The starting design is a nanobody directed at a DUF1878 family protein from Bacillus. It sits against a largely helical surface, making contact mainly through CDR2 and CDR3. All structures here are models, and every statement about binding is a prediction drawn from them rather than a measurement.

Target sequence: METIEKRIERLEYYQKLMLELVDLESWPLHHLVMKRKLSEEEVEELFYLCEELTVEYKNQKAEGFVGFTPLLQDFIGRLNEKLSPLETIEALHKEQLYQPLMLILKHTIIEQHSKSS

Starting nanobody: EVQLVESGGGLVQPGGSLRLSCAASGFTFNQSQMSWVRQAPGKGLEWVSYIISSFGHKNYADSVKGRFTISRDNSKNTLYLQMNSLRAEDTASYYCARNAHDGFDADVWGQGTLVTVSS

Modelled complex:
């Protein structure tokens, strides 16, 4: 008779075998979600955040904004605490998700670093 | 040539159901973000639903949440919209669209399929 503990061990073994068959470097967001143990709900919250900020970015760009520090700070402040902002931005961009937003957020981080030096 | 071809529209009574299909060709469908957009007679375009290429993530306009379900079958290069509990205000031409990477800019459109909800 298989206990719950033995069933979990078997499923974890199957997960390990499946991960050996995939190139995780090509899937950095999938890898990040598993590494940081995000739930499905937490992943959905990430996507809703990106969608909302994509709309806000477009509105600000249409209004003639040329700097996006408040947008970046909103992203950082609302991002799940399990996730690093730069790592998350790069993972989304590499998996071709929300790329215009990810590019402007990364550019804004680089600008802030250059100014503080 | 990049093409999106909708089908499945028609006349249906209030409370009824329809399933729209969108056949895609000429691009890598399984890597593309896709939308349904509708236009009621004499009105502007209204975004209905959006599905990204991964994680199964979907979003809906508030007006259709709980009644409509977007889905995709990557093996058939087909996008679907299941419409349940239809109302008169759902009467519109429904367009399938491929999104540029930000989820709201469509770069390819289908011809549309008309859905009429009427007694």
């Amino acid at each position: 008779m298989e206990t719950i503990e033995k069933r979990i061990e078997r499923l974890e073994y199957y997960q390990k075998l499946m991960l050996e068959l995939v190139d995780l470097e090509s899937w950095p967001l999938h890898h990040l979600v598993m590494k940081r143990k995000l739930s499905e709900e937490e992943v959905e919250e990430l996507f809703y955040l990106c969608e909302e900020l994509t709309v806000e970015y477009k509105n600000q760009k249409a209004e003639g904004f040329v700097g996006f520090t408040p947008l970046l700070q909103d992203f950082i402040g609302r991002l799940n605490e399990k996730l690093s902002p730069l790592e998350t931005i790069e993972a989304l961009h590499k998996e071709q998700l929300y790329q215009p937003l990810m590019l402007i957020l990364k550019h804004t981080i680089i600008e802030q670093h250059s100014k503080s030096s | 040539e990049v093409q999106l071809v909708e089908s499945g529209g028609g006349l249906v009574q209030p409370g009824g159901s329809l399933r729209l299909s969108c056949a895609a060709s000429g691009f890598t469908f399984n890597q593309s973000q896709m939308s349904w957009v509708r236009q009621a007679p004499g009105k502007g375009l209204e975004w209905v639903s959006y599905i990204i290429s991964s994680f199964g993530h979907k979003n809906y306009a508030d007006s259709v949440k709980g009644r409509f379900t977007i889905s995709r079958d990557n093996s058939k290069n087909t996008l679907y919209l299941q419409m349940n509990s239809l109302r008169a205000e759902d009467t519109a031409s429904y367009y399938c669209a491929r999104n540029a990477h930000d989820g709201f800019d469509a770069d390819v459109w289908g011809q549309g399929t008309l859905v009429t909800v009427s007694s």

Numbering runs sequentially along each chain, without an antibody scheme, and residues are the binder's unless marked as the target's. In CDR2, F55 rests in a mostly hydrophobic patch formed by target L29, H30, V33, V43 and F47. I52 also meets target F47, while Y50, H57 and N59 gather around target E51. In CDR3, D102 and D105 form salt bridges with target K58. The best design at any point is called the parent, and each round builds on it.

Round 1 makes Q33->V/F55->V/H57->Y and is predicted to weaken binding sharply. The variant cannot be placed reliably. Valine probably fills too little of the patch that F55 occupies, and tyrosine may not reproduce the hydrogen bonds from H57 to target E44 and E51.

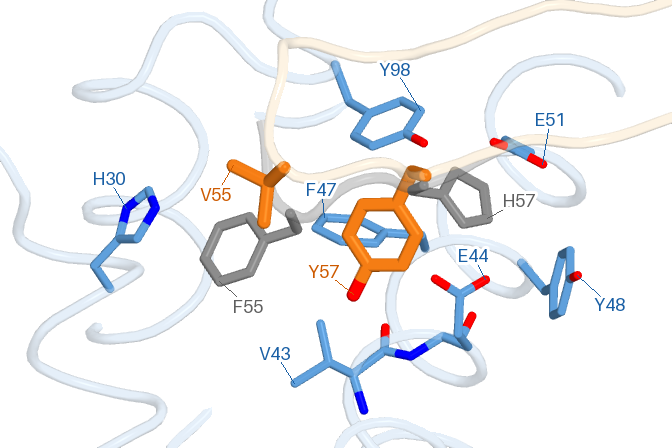
H57->Y and F55->V overlaid on the parent's pose near target V43, E44, F47 and E51, with old side chains gray, new ones orange and target residues blue. In every panel, a dashed line is a polar contact in that particular model; a bond that most other predictions lack is treated as absent in the text.

With S54->E/K58->E in round 2, predicted binding is greatly reduced, and no dependable pose emerges. Both original residues only graze the target, so lost contacts explain little. Added negative charge may be the problem, since binder position 58 lies near target E44.

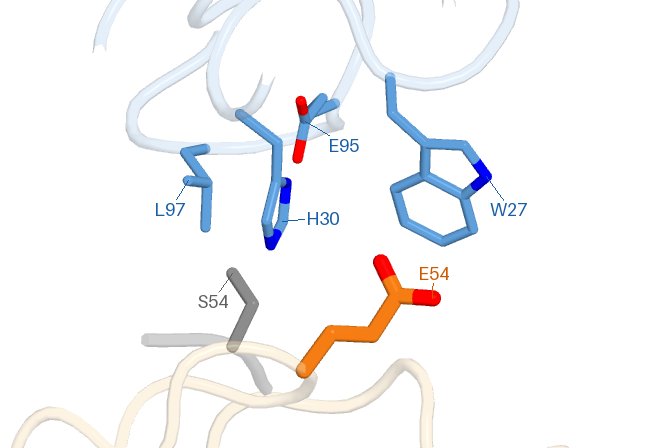
S54->E overlaid on the parent's pose beside target W27, H30, E95 and L97.

Round 3, Q33->H/S54->N/H101->F, is expected to enhance affinity and becomes the parent. Q33 and S54 were marginal contacts. Now H33 hydrogen-bonds to the backbone of target E95 and lies against target Q96 and L97, while N54 hydrogen-bonds to target H30. F101 trades a backbone hydrogen bond with target Y98 for nonpolar contact with target L97. Elsewhere, Y50 gains hydrogen bonds to target E51 and Y98, Q31 reaches target W27, and D105 loses its salt bridge. A closer fit to the target's loops plausibly helps, though no single change can take the credit.

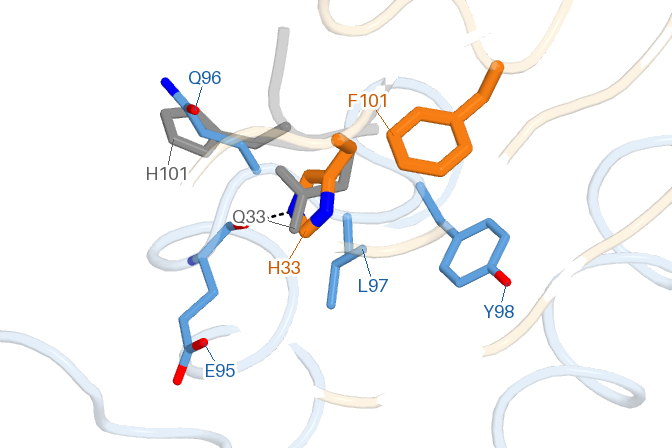
H101->F and Q33->H by target E95, Q96, L97 and Y98, with the old binder overlaid on the new pose.

F55->L/F101->V, in round 4, is computed to be strongly unfavorable. L55 retains target L29, H30 and F47 but falls short of target V33 and V43, and V101 meets target Y98 instead of L97. Both replacements are hydrophobic, which suggests that size and shape matter too.

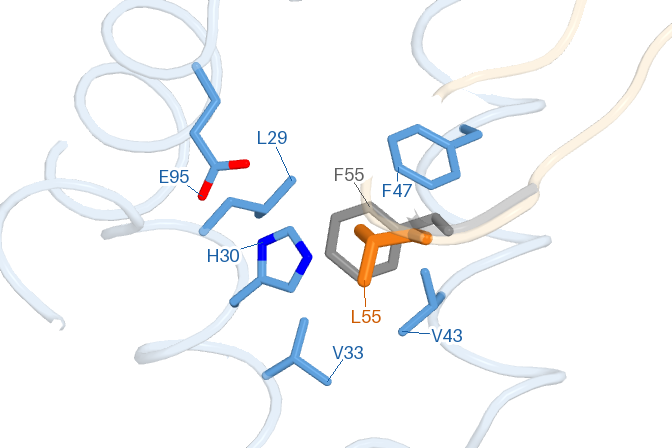
F55->L among target L29, H30, V33, V43 and F47.

Round 5 brings N54->D/F55->Y/D105->S, which is predicted to diminish binding greatly. The nanobody docks differently. Y55 leaves the patch for target L24, E25, P28 and H31, and D54 pairs with target K35 but sits near the like charge of target E87. S105 only brushes target H113. The original patch may have no place for a tyrosine hydroxyl.

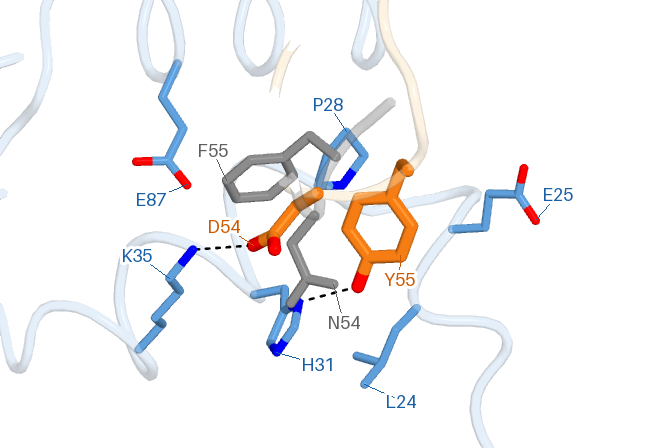
F55->Y and N54->D near target L24, P28, H31, K35 and E87, with the old binder overlaid on the new pose.

In round 6, H33->Y/I52->Y is expected to reduce affinity severely, leaving the pose uncertain. In the parent, I52 nestles among target F47, L97 and Y98, with H33 against the same loop. Two larger rings probably crowd this area.

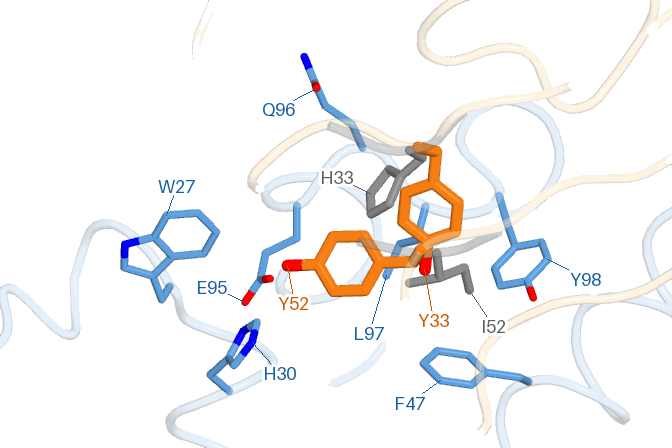
H33->Y and I52->Y overlaid on the parent's pose near target F47, E95, L97 and Y98.

For round 7, H33->N/F55->D/N99->G, predicted binding is again much reduced, with no trustworthy placement. N99 had only a glancing contact with target Q96. The likelier liability is aspartate at 55, which would bury a charge in the hydrophobic patch.

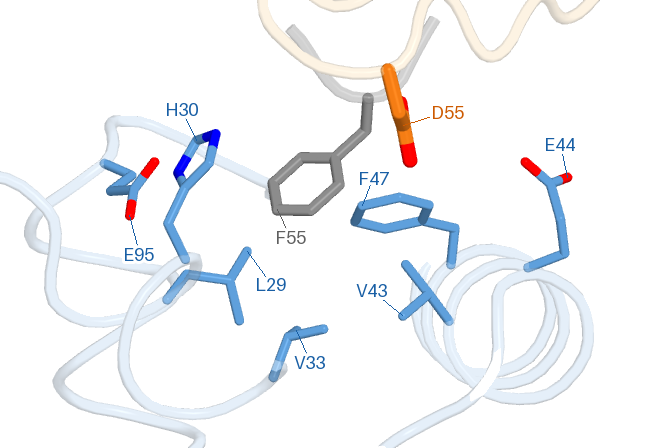
F55->D overlaid on the parent's pose among target L29, V33, V43 and F47.

Y50->K/H57->K follows in round 8 and is computed to be highly unfavorable. The model finds no settled pose. Lysines might seem to suit target E44 and E51, but flexible chains may be poor substitutes for rings that supply both hydrogen bonds and packing surface.

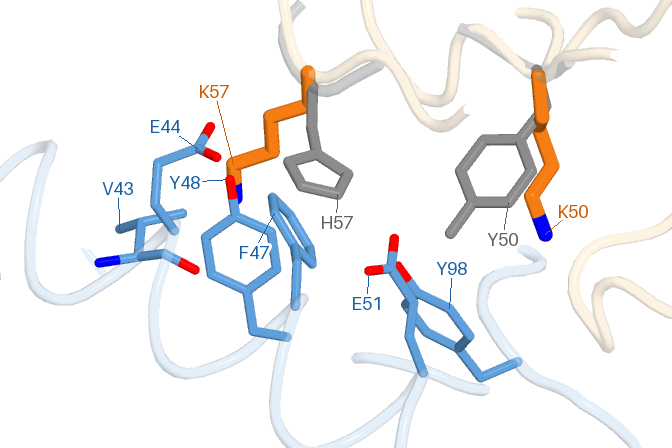
H57->K and Y50->K overlaid on the parent's pose near target E44, F47, E51 and Y98.

Round 9 tests H33->T/N99->E, and predicted binding drops steeply. No reliable complex is modelled. Threonine is probably too short to reach the backbone of target E95 as H33 does, and glutamate adds charge beside target Q96.

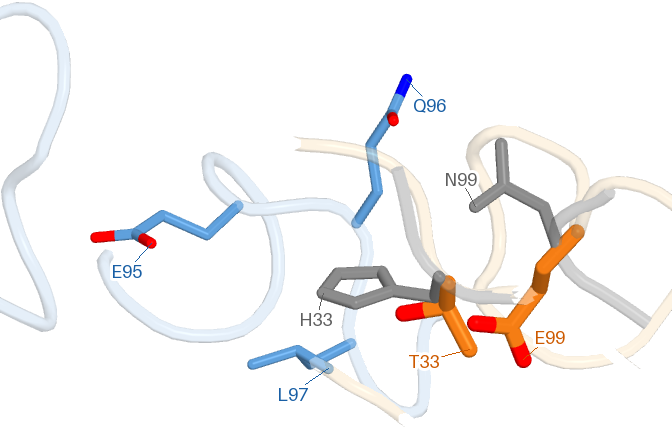
H33->T and N99->E overlaid on the parent's pose by target E95, Q96 and L97.

N59->S/D102->L, in round 10, is predicted to boost binding, and both changes carry forward into the new parent. The smaller S59 keeps the hydrogen bond to target E51. L102 gives up the salt bridge with target K58 and instead lies against target E51 and T54. Y50 and F101 gain packing with target Y98, and F104 with target T54, while H57 lets go of target E51. Exposed salt bridges are often worth little, so nonpolar contact may be the better trade here.

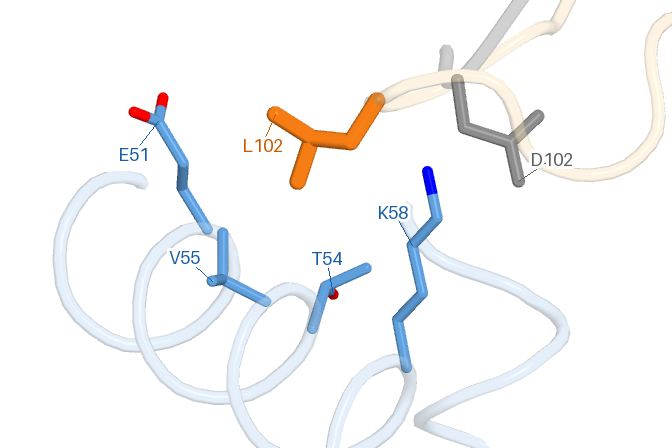
D102->L beside target E51, T54, V55 and K58.

Round 11, F55->L/S59->H/D107->E, is predicted to weaken binding substantially and yields no convincing pose. Leucine again replaces the ring in the hydrophobic patch, and histidine may be too bulky where S59 meets target E51. D107 had hardly any contact to lose.

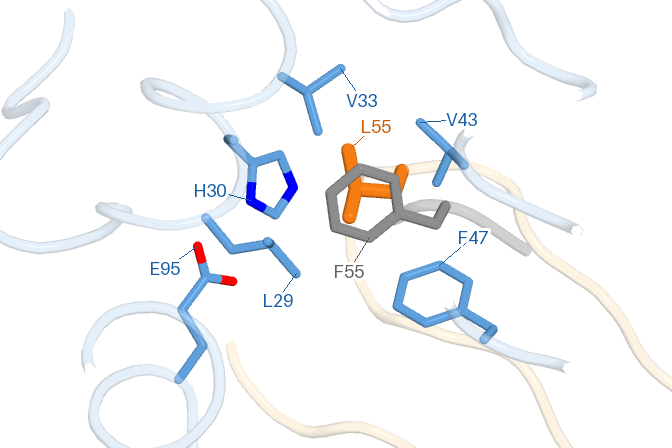
F55->L with target L29, H30, V33, V43 and F47.

With S59->I/F104->L/D105->E in round 12, a large reduction in affinity is expected, and the docking is unresolved. Isoleucine cannot make the side-chain hydrogen bond to target E51, and leucine may cover less of target T54, K58 and P100 than F104 does. D105 had no stable contact in the parent.

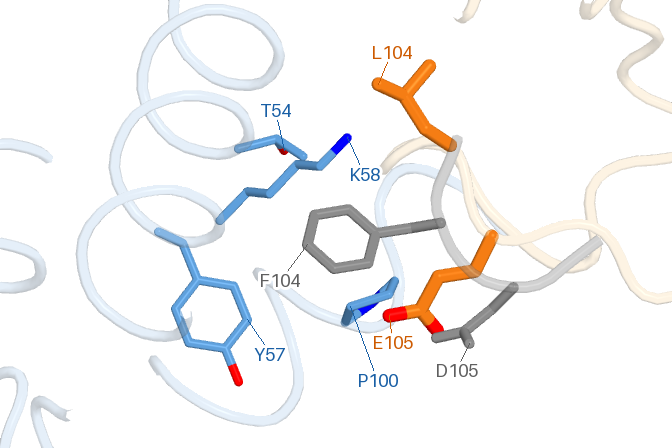
F104->L and D105->E overlaid on the parent's pose near target T54, Y57, K58 and P100.

Round 13 pairs H33->T/I52->L and is computed to be unfavorable. L52 keeps the neighbors that I52 had, but T33 loses the hydrogen bond to target E95 and only skims target Q96, pointing to position 33 as the likelier cause. N54 also loses its bond to target H30. New hydrogen bonds from H57 to target Y98 and the G103 backbone to target K58 apparently do not compensate.

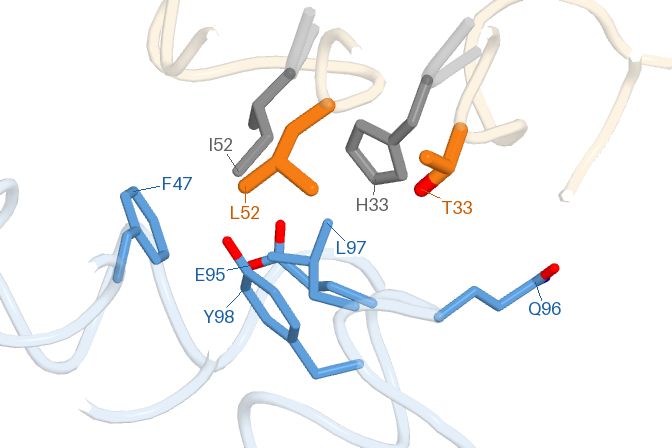
I52->L and H33->T near target F47, E95, Q96, L97 and Y98.

Predicted binding is reduced by H57->F/L102->D in round 14. F57 stays against target E44 and F47 and adds target Y48, but cannot hydrogen-bond to the glutamate. D102 regains the salt bridge with target K58 at the expense of leucine's packing, and I52, F55 and F104 each lose some contact.

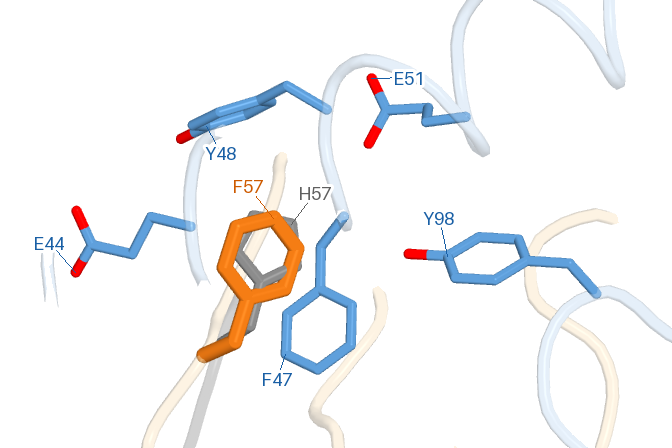
H57->F near target E44, F47, Y48, E51 and Y98.

In round 15, I52->T/F55->V is predicted to diminish binding drastically, and no pose can be assigned with confidence. Both changes shrink side chains that meet target F47, probably leaving the hydrophobic center of the interface underfilled.

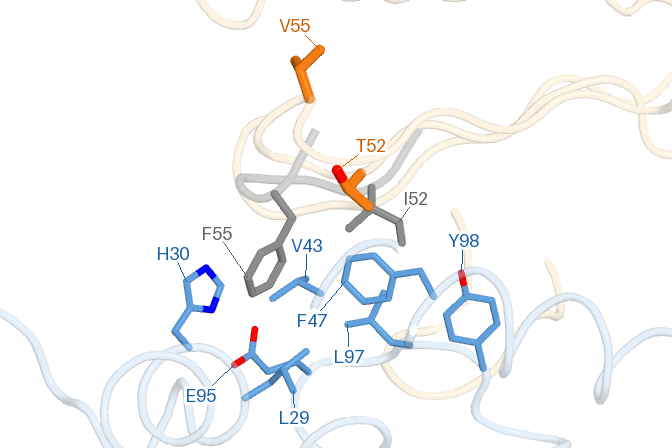
F55->V and I52->T overlaid on the parent's pose near target L29, V43, F47 and L97.

Round 16 introduces Y50->K/N99->R/F101->Y, which is expected to reduce affinity heavily. The binder's position is left in doubt. Y50, N99 and F101 all touch the target's Q96 to Y98 loop in the parent, and two long cations and an added hydroxyl may disturb that fit.

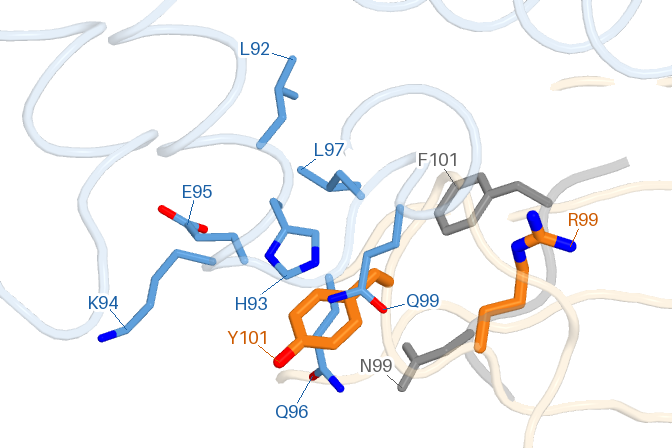
F101->Y and N99->R overlaid on the parent's pose near target E95, Q96, L97 and Q99.

S59->N/F101->G/L102->D, in round 17, is predicted to weaken binding. N59 still hydrogen-bonds to target E51, and H57 regains its bond there. However, G101 has no side chain to lay against target L97 and Y98, D102 makes only faint contact, and F104 slips off target K58 and P100. The loss of CDR3 packing is the likely cost.

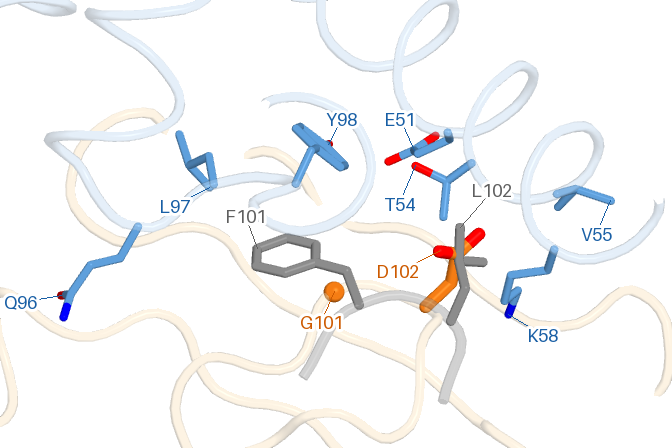
L102->D and F101->G near target E51, T54, K58, L97 and Y98.

Round 18 combines H57->F/S59->N/L102->D and is computed to be very unfavorable. F57 again lacks the hydrogen bond to target E44, while N59 holds on to target E51. This time D102 sits close to that same glutamate, where the like charges should repel. D105 recovers its salt bridge with target K58, but Y50, N54 and F104 lose contacts.

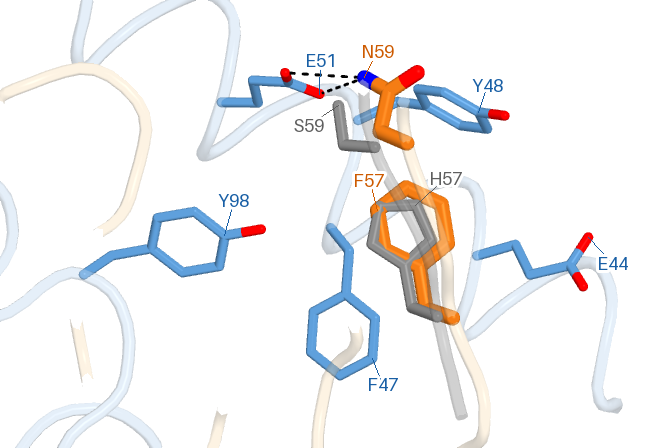
H57->F and S59->N near target E44, F47, Y48 and E51.

With N99->D/F101->D in round 19, predicted binding is reduced. D99 drifts from target Q96, and D101 leaves target L97 and Y98 for target P100. H33, I52 and N54 also lose contacts. Carboxylates seem a poor match for the nonpolar side chains of this loop.

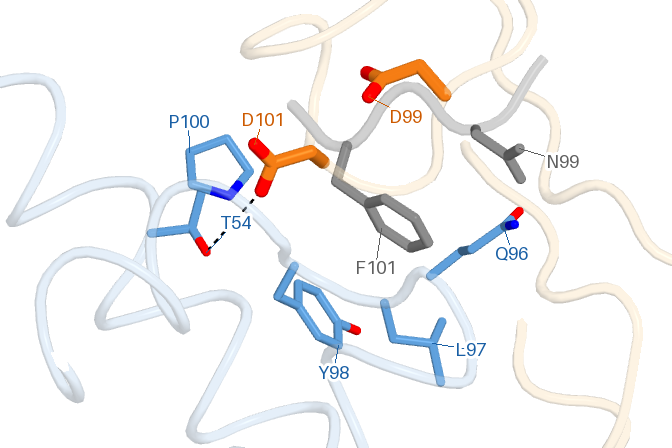
F101->D and N99->D near target Q96, L97, Y98 and P100.

The best design overall is the one from round 10, carrying Q33->H/S54->N/N59->S/H101->F/D102->L. Its predicted binding is greatly improved over the start, and its interface is modelled with confidence.

Final nanobody: EVQLVESGGGLVQPGGSLRLSCAASGFTFNQSHMSWVRQAPGKGLEWVSYIISNFGHKSYADSVKGRFTISRDNSKNTLYLQMNSLRAEDTASYYCARNAFLGFDADVWGQGTLVTVSS

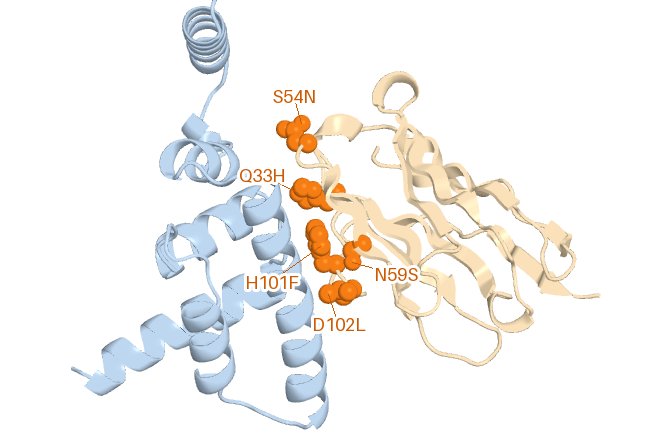
The whole final complex, with the target pale blue, the binder pale orange and side chains that differ from the start as orange spheres.

Since changes always came in groups, preferences at individual positions are inferences. The predictions favor a hydrophobic center, with phenylalanine at 55 filling the patch around target L29, V33, V43 and F47, and a branched aliphatic residue at 52 between target F47, L97 and Y98. Around it they favor well-placed hydrogen-bonding groups: H33 for the backbone of target E95, N54 for target H30, H57 for target E44, and Y50 and S59 for target E51. In CDR3 they favor nonpolar packing, with F101 on target L97 and Y98 and with L102 and F104 around target T54, over salt bridges to target K58. The things to avoid are smaller or more polar residues at 55, replacing H33 or the rings at 50 and 57, charge at 99, and acidic residues at 54, 101 or 102.